Side-chain substitutions in a minibinder against thioredoxin

The target was thioredoxin from Neoptera, possibly a single domain of it: MKKFVRNITSSSNLHKLITIKNNDEFLSKVMNSENPVIVNFHAEWCEPCHILTPKMKELVEHKDNIDLAIVDVENHAELVHTFEVKAVPAVIAVKNGLVVDKFIGLVDTSMIENLINKLDKKI

The starting design was a minibinder of 64 residues: QKIIEALMKFKSAKEARKIAKELLKEYGSEEKVKEVVKEKFGLSEEEFNENERLNIFFLILRNQ

Structure prediction before any mutation:
């Protein structure tokens, strides 16, 4: 069975999906990543985040060349300030340590699908 | 100086880290580097604090 609940893609793709714990981890897993990284800023009180974040995990599950990082805005004020995240849900795409796309506030799944397709292309 | 000009042109986190290490070596502290950058590029405090590129650069510099 390829989708085990306990070992869902997180275990199988140990280095591609991470919930950020601190600034050092953000730098190593996002800014210094060899892959483009989609960064999802979310919060427990953010109702749209409860649908968007799991969908993002699903969408990147089969993409070996795109990583996903989750940042809880309640615990990462410096990252929120650095990237000017003024509302959640927010999504940024980072490639080679540079922000190449950013969606703040009204983010839906079609926008994420388009972002993933853009990152997959050689543009 | 060329290294300060490179701050506005870096194209990767690896390049930014190299620049940050050189600036810290030359100026001794994050605070001094900020002062030099504001002076070199003629930035007000507001312009400096609202610059995403600079905010990312100093995040990298602070976490060396």
């Amino acid at each position: 069975m390829k989708k085990f609940v306990r070992n869902i893609t997180s275990s199988s793709n140990l280095h591609k999906l991470i919930t950020i714990k601190n600034n050092d981890e953000f730098l190593s897993k996002v800014m210094n990543s060899e892959n483009p990284v989609i960064v999802n800023f979310h919060a427990e009180w953010c109702e749209p985040c409860h649908i968007l974040t799991p969908k993002m995990k699903e969408l990147v599950e089969h993409k070996d060349n795109i990583d996903l990082a989750i940042v809880d805005v309640e615990n990462h004020a410096e990252l929120v300030h650095t990237f000017e995240v003024k509302a959640v849900p927010a999504v940024i795409a980072v490639k080679n340590g540079l922000v190449v796309d950013k969606f703040i506030g009204l983010v839906d799944t079609s926008m994420i699908e388009n972002l993933i397709n853009k990152l997959d292309k050689k543009i | 100086q060329k290294i300060i000009e490179a701050l506005m042109k870096f194209k990767s986190a690896k390049e930014a880290r190299k620049i940050a290490k050189e600036l810290l070596k030359e100026y001794g502290s994050e605070e001094k580097v900020k002062e030099v950058v504001k002076e070199k590029f003629g930035l007000s405090e507001e312009e400096f604090n609202e610059n995403e590129r600079l905010n990312i650069f100093f995040l990298i510099l602070r976490n060396q």

Binding was never measured, and all structures and outcomes described here were computed predictions.

The first step was N55R, in the binder's fifth helix, where Asn55 lay against the target's Thr82. The variant was predicted to leave the binder far better able to bind, and it became the incumbent, the design on which further substitutions were made. Arg55 packed against target residues His81, Thr82 and Glu84, hydrogen-bonded to the backbone of His81 and Thr82, and formed a salt bridge with Glu84. A long, positive side chain probably suited this helix end and its neighbouring acid, outweighing a lost hydrogen bond between binder Arg17 and target Asn32.

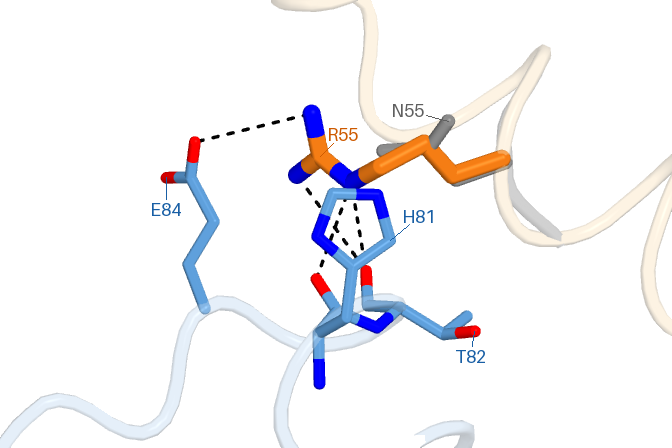
N55R is shown with the old side chain in gray, the new one in orange, and target residues His81, Thr82 and Glu84 in blue. Throughout, dashed lines are the polar contacts of just the one model drawn; only those that persist from model to model count as bonds in the text.

N63Q lengthened an amide near the binder's C-terminus, where Asn63 touched target Leu27. The modelled interface was far less stable, and the incumbent stayed. The variant could not be placed reliably on the target, so no contacts explained the cost of so small a change.

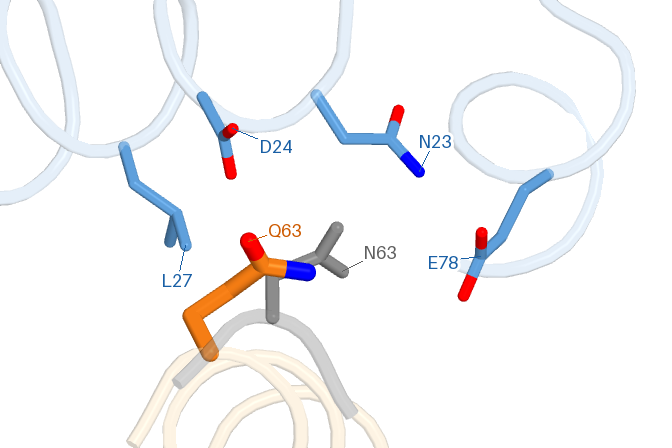
N63Q is shown with target Asn23, Asp24, Leu27 and Glu78.

I60A shortened Ile60, a residue of the binder's fifth helix that only grazed target Leu27. The computed verdict was greatly reduced binding, and isoleucine was retained. No dependable complex emerged. Since its direct contact was so slight, Ile60 may have mattered by supporting the binder's own packing.

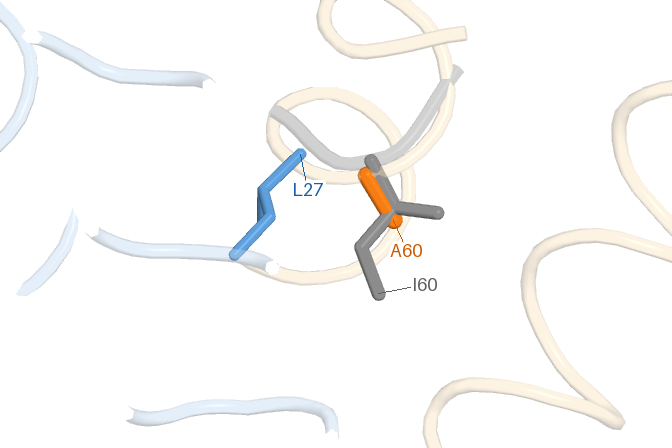
I60A is overlaid on the incumbent's pose beside target Leu27.

A13R altered the binder's second helix, where Ala13 rested on target Met31 and shared a backbone-to-backbone hydrogen bond with target Asn96. In predicted binding, it fell far behind the incumbent and was dropped. Its placement was uncertain, but backbones that approach so closely probably left no room for arginine.

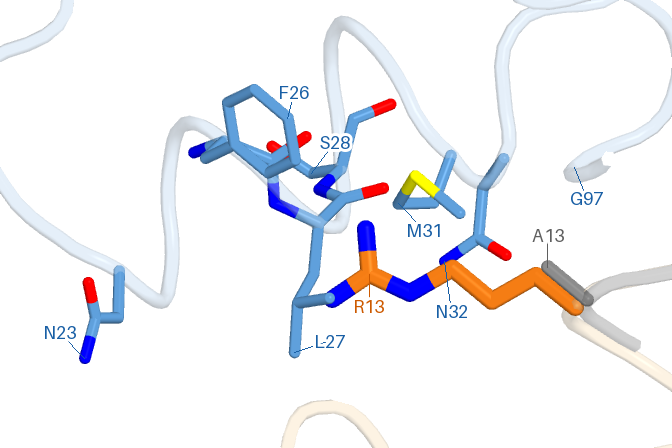
A13R is overlaid on the incumbent's pose near target Leu27, Met31, Asn32 and Gly97.

L59F enlarged Leu59 in the binder's fifth helix, which sat against target Leu27, Glu78, Leu79 and Thr82. The variant was expected to bind better and became the incumbent. Phe59 kept those contacts and also reached target Asn23 and Phe26, while binder Asn63 gained packing and a hydrogen bond with Asn23. The ring probably filled the space between the target's helices more completely.

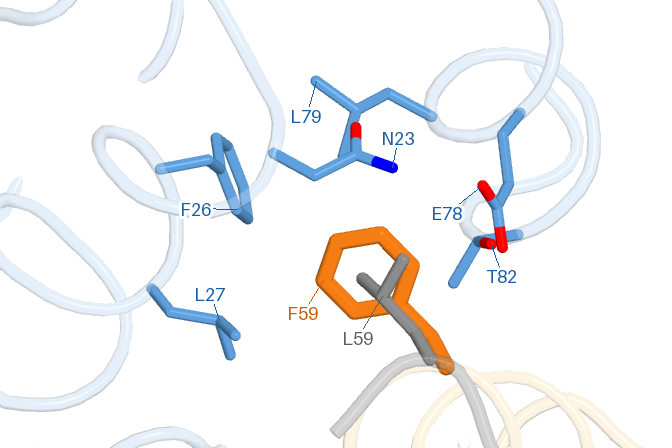
L59F is shown among target Asn23, Phe26, Leu27, Glu78, Leu79 and Thr82.

N63E put an acid in place of binder Asn63, which now hydrogen-bonded to target Asn23 and touched both it and Leu27. The predicted interface was less stable, and the substitution was set aside. Glu63 kept the packing but lost the hydrogen bond and lay close to target Asp24, so repulsion between like charges was a likely contributor.

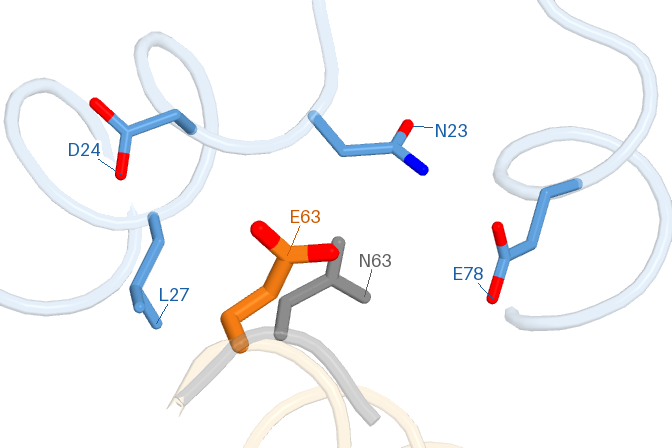
N63E is shown with target Asn23, Asp24, Leu27 and Glu78.

I56F introduced a ring in the binder's fifth helix, where Ile56 leaned on target Phe83. The modelled verdict was sharply reduced binding, leaving the incumbent in place. No reliable binding arrangement was found, perhaps because the ring was too bulky for a site that accommodated isoleucine.

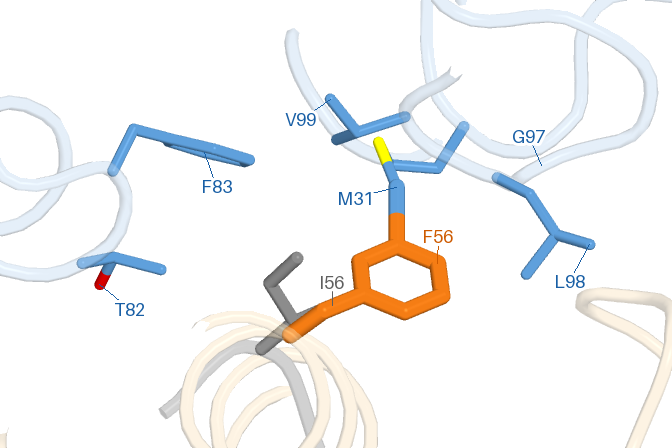
I56F is shown near target Met31, Thr82, Phe83 and Val99.

E52I removed the charge of Glu52, a residue of the same binder helix that formed a salt bridge with target Lys102. For predicted binding this was a large setback, and glutamate stayed. The variant had no well-defined position on the target. Isoleucine cannot pair with lysine, so losing the salt bridge was a plausible cause.

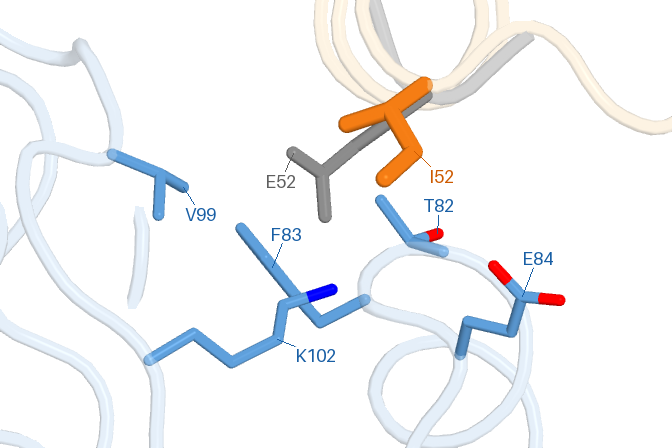
E52I is overlaid on the incumbent's pose near target Glu84, Val99 and Lys102.

The next step combined E52W and F59S, replacing both the binder's partner for target Lys102 and the ring seated between the target's helices. The variant was predicted to be far less able to bind, and neither substitution was kept. No trustworthy pose resulted. Loss of the charge pair, loss of hydrophobic bulk, or both could have been responsible.

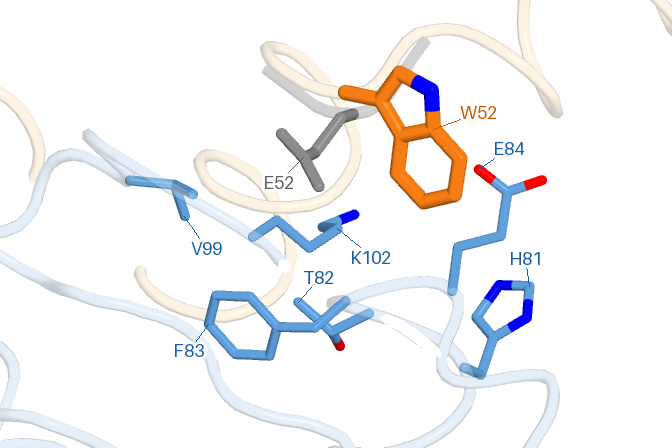
E52W is overlaid on the incumbent's pose near target Phe83, Glu84, Val99 and Lys102.

F59Y added a hydroxyl to binder Phe59, which contacted target Asn23, Phe26, Leu27, Glu78, Leu79 and Thr82. The computed interface was about as stable as before, so phenylalanine remained. Tyr59 preserved the packing and added a hydrogen bond to Asn23. The ring seemed to do the work, with the new bond perhaps only repaying the cost of taking the hydroxyl out of water.

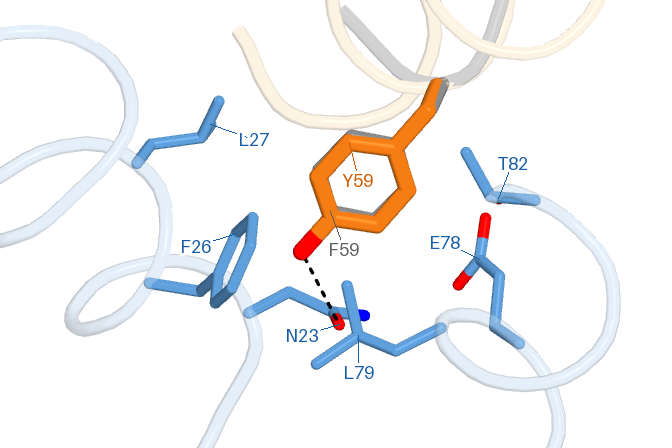
F59Y is shown among target Asn23, Phe26, Leu27, Glu78, Leu79 and Thr82.

R17Q changed Arg17 in the binder's second helix, which by then had no consistent contact with the target. The predicted verdict was improved binding, and the variant became the incumbent. Gln17 hydrogen-bonded to target Asn32, although binder Phe59 lost its contact with target Leu27. The shorter, neutral amide probably matched the distance to Asn32 better.

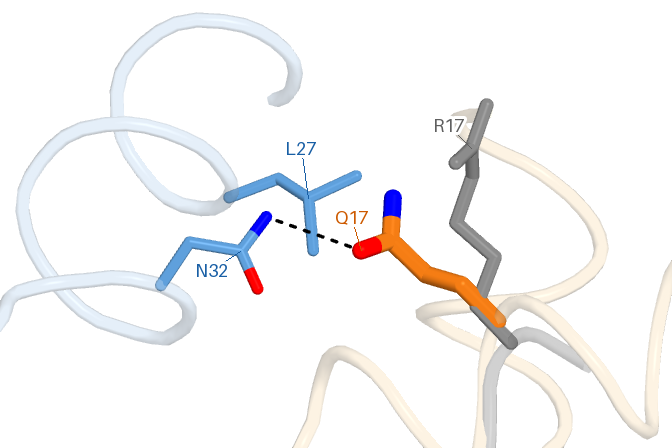
R17Q is shown with target Leu27 and Asn32.

R55N restored the starting residue in place of binder Arg55, which engaged target His81, Thr82 and Glu84. In modelled binding it was a move backward, and arginine was kept. Asn55 merely touched Thr82, and a new contact between binder Glu52 and target Val99 apparently could not replace the salt bridge and backbone hydrogen bonds.

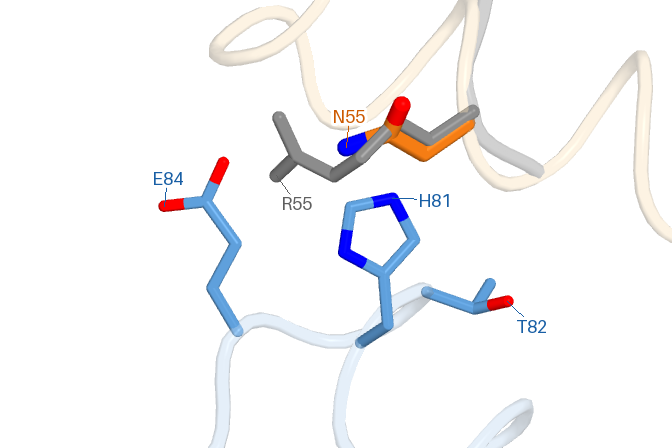
R55N is shown with target His81, Thr82 and Glu84.

Q17W exchanged binder Gln17, the hydrogen-bond partner of target Asn32, for a large aromatic residue. This was expected to leave the binder less able to bind, and it was not adopted. Trp17 found no lasting contact, although binder Phe59 and Asn63 gained packing against target Leu27. The site appeared to reward a polar match more than size.

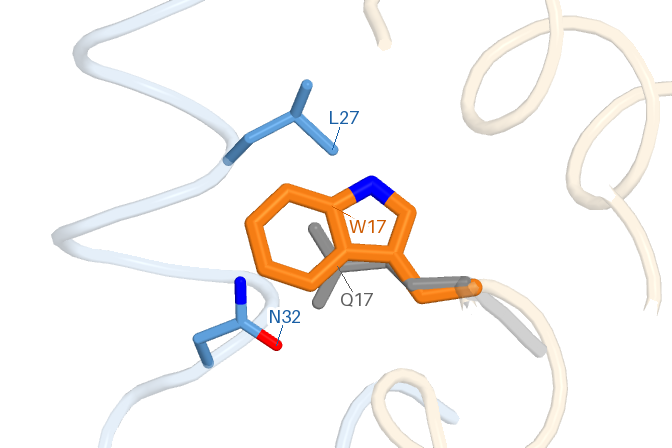
Q17W is shown with target Leu27 and Asn32.

I56Q placed a polar side chain where binder Ile56 met target Phe83. The interface was modelled as less stable, and the incumbent stood. Gln56 still touched Phe83, and binder Phe59 and Ile60 reached target Met31. However, binder Arg55 stopped packing against target Glu84, and binder Glu52 came close to that like charge. A poorer hydrophobic match and this rearrangement may both have contributed.

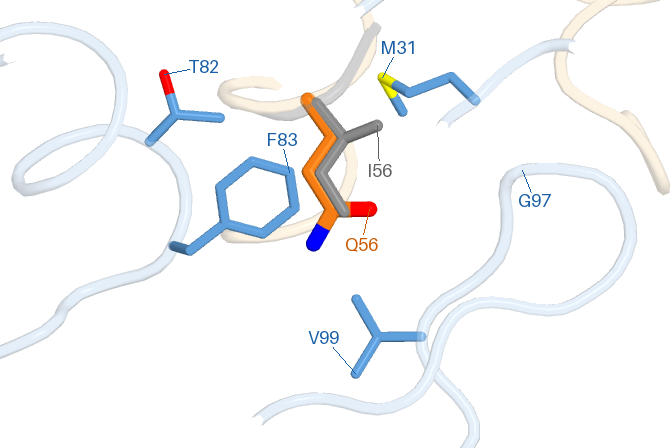
I56Q is shown near target Met31, Thr82, Phe83 and Val99.

N63Y replaced binder Asn63, which touched and hydrogen-bonded to target Asn23. The computed verdict was essentially unchanged binding, so asparagine stayed. Tyr63 packed against and hydrogen-bonded to both Asn23 and Glu78 of the target. The contacts did not explain why this brought no gain.

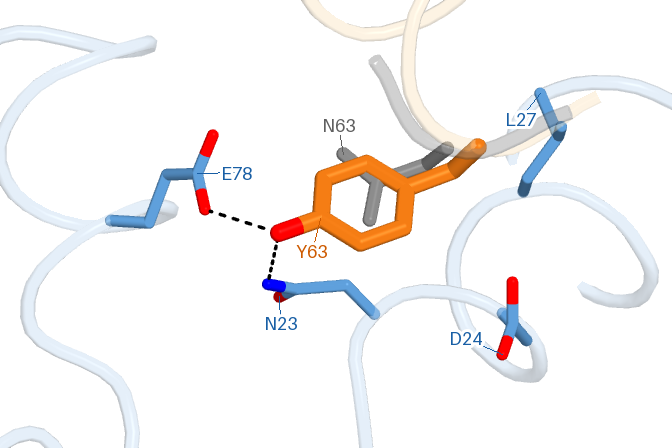
N63Y is shown with target Asn23, Asp24, Leu27 and Glu78.

F10Y and N63Q were made together, at a binder loop where Phe10 lay on target Leu98 and at the helix end where Asn63 bonded to target Asn23. In predicted binding the pair improved on the incumbent, and both were carried forward. Tyr10 still lay on Leu98, Gln63 packed against target Asn23 and Leu27 without the hydrogen bond, and binder Gln17 also reached Leu27. Neither substitution could be credited alone. Since N63Q had fared very poorly earlier, its effect probably depended on the surrounding sequence.

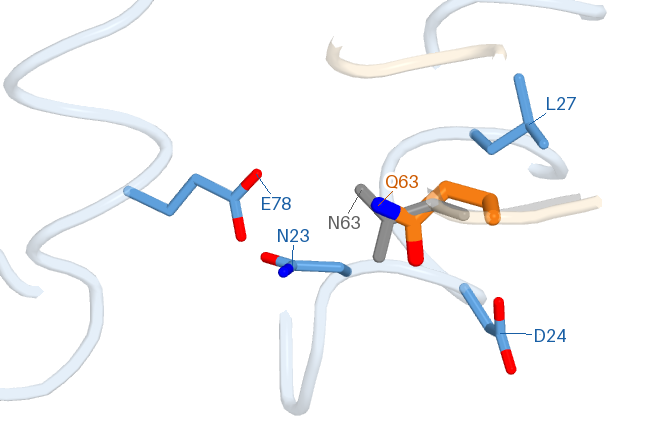
N63Q is shown beside target Asn23, Asp24, Leu27 and Glu78.

K14R kept the positive charge of Lys14, in the binder's second helix, which only brushed target Asn32. The variant was predicted to be about as able to bind as the incumbent and was not taken up. Arg14 packed against Asn32 and hydrogen-bonded to its backbone, but the cost of ordering a flexible side chain may have cancelled the benefit.

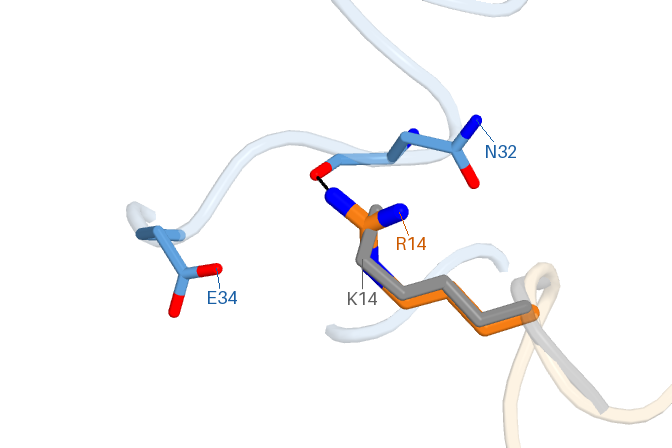
K14R is shown with target Asn32 and Glu34.

K14Y and R55Q together replaced binder Lys14, in glancing contact with target Asn32, and binder Arg55, which held target His81, Thr82 and Glu84. The predicted interface was less stable, and neither was retained. Tyr14 only skimmed Asn32 and Gln55 scarcely reached Thr82, while binder Glu52 gained contact with target Val99. Losing arginine was the likelier cause, given R55N, although this step did not separate the substitutions.

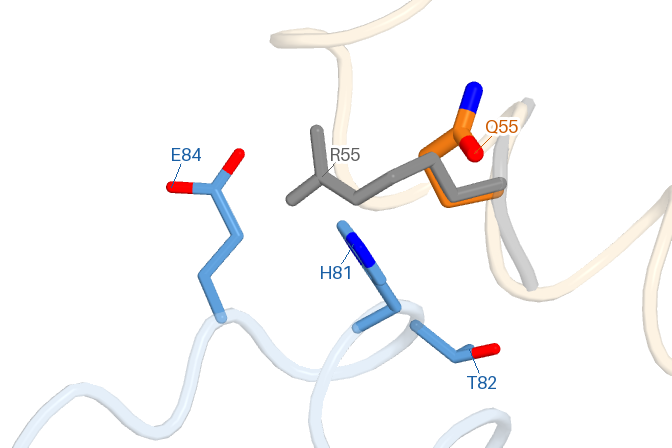
R55Q is shown with target His81, Thr82 and Glu84.

The best design of the series carried F10Y, R17Q, N55R, L59F and N63Q. Its interface was modelled with confidence, and its predicted binding was far better than that of the start.

Its sequence was: QKIIEALMKYKSAKEAQKIAKELLKEYGSEEKVKEVVKEKFGLSEEEFNENERLRIFFFILRQQ

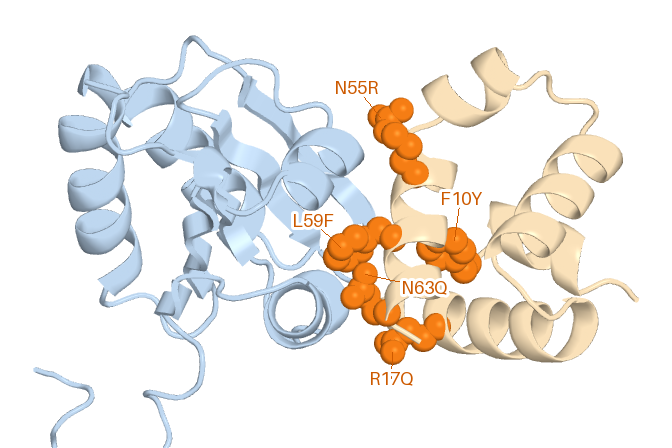
The whole final complex is shown with the target in pale blue, the binder in pale orange, and the side chains that differ from the start as orange spheres.

Against this target, the predictions favored a hydrophobic centre flanked by matched charges. The centre had isoleucine at binder position 56 against target Thr82 and Phe83, isoleucine at 60 against target Leu27, and phenylalanine or tyrosine at 59 between the target's helices. Around it, binder Arg55 paired with target Glu84 and the nearby backbone, and binder Glu52 with target Lys102. Binder Arg62 paired with target Glu78 but was never varied. Elsewhere, the favored binder had a small Ala13 beside target Met31 and Asn96, Gln17 bonded to target Asn32, and an aromatic residue at 10 on target Leu98.

The predictions disfavored a long charged residue at binder position 13, arginine or tryptophan at 17, loss of charge at 52 or 55, a ring or an amide at 56, truncation at 60, and an acid at 63 near target Asp24. Glutamine at 63 was acceptable in only one of the backgrounds tried, and extra hydrogen bonds from positions 14, 59 or 63 did not by themselves improve predicted binding.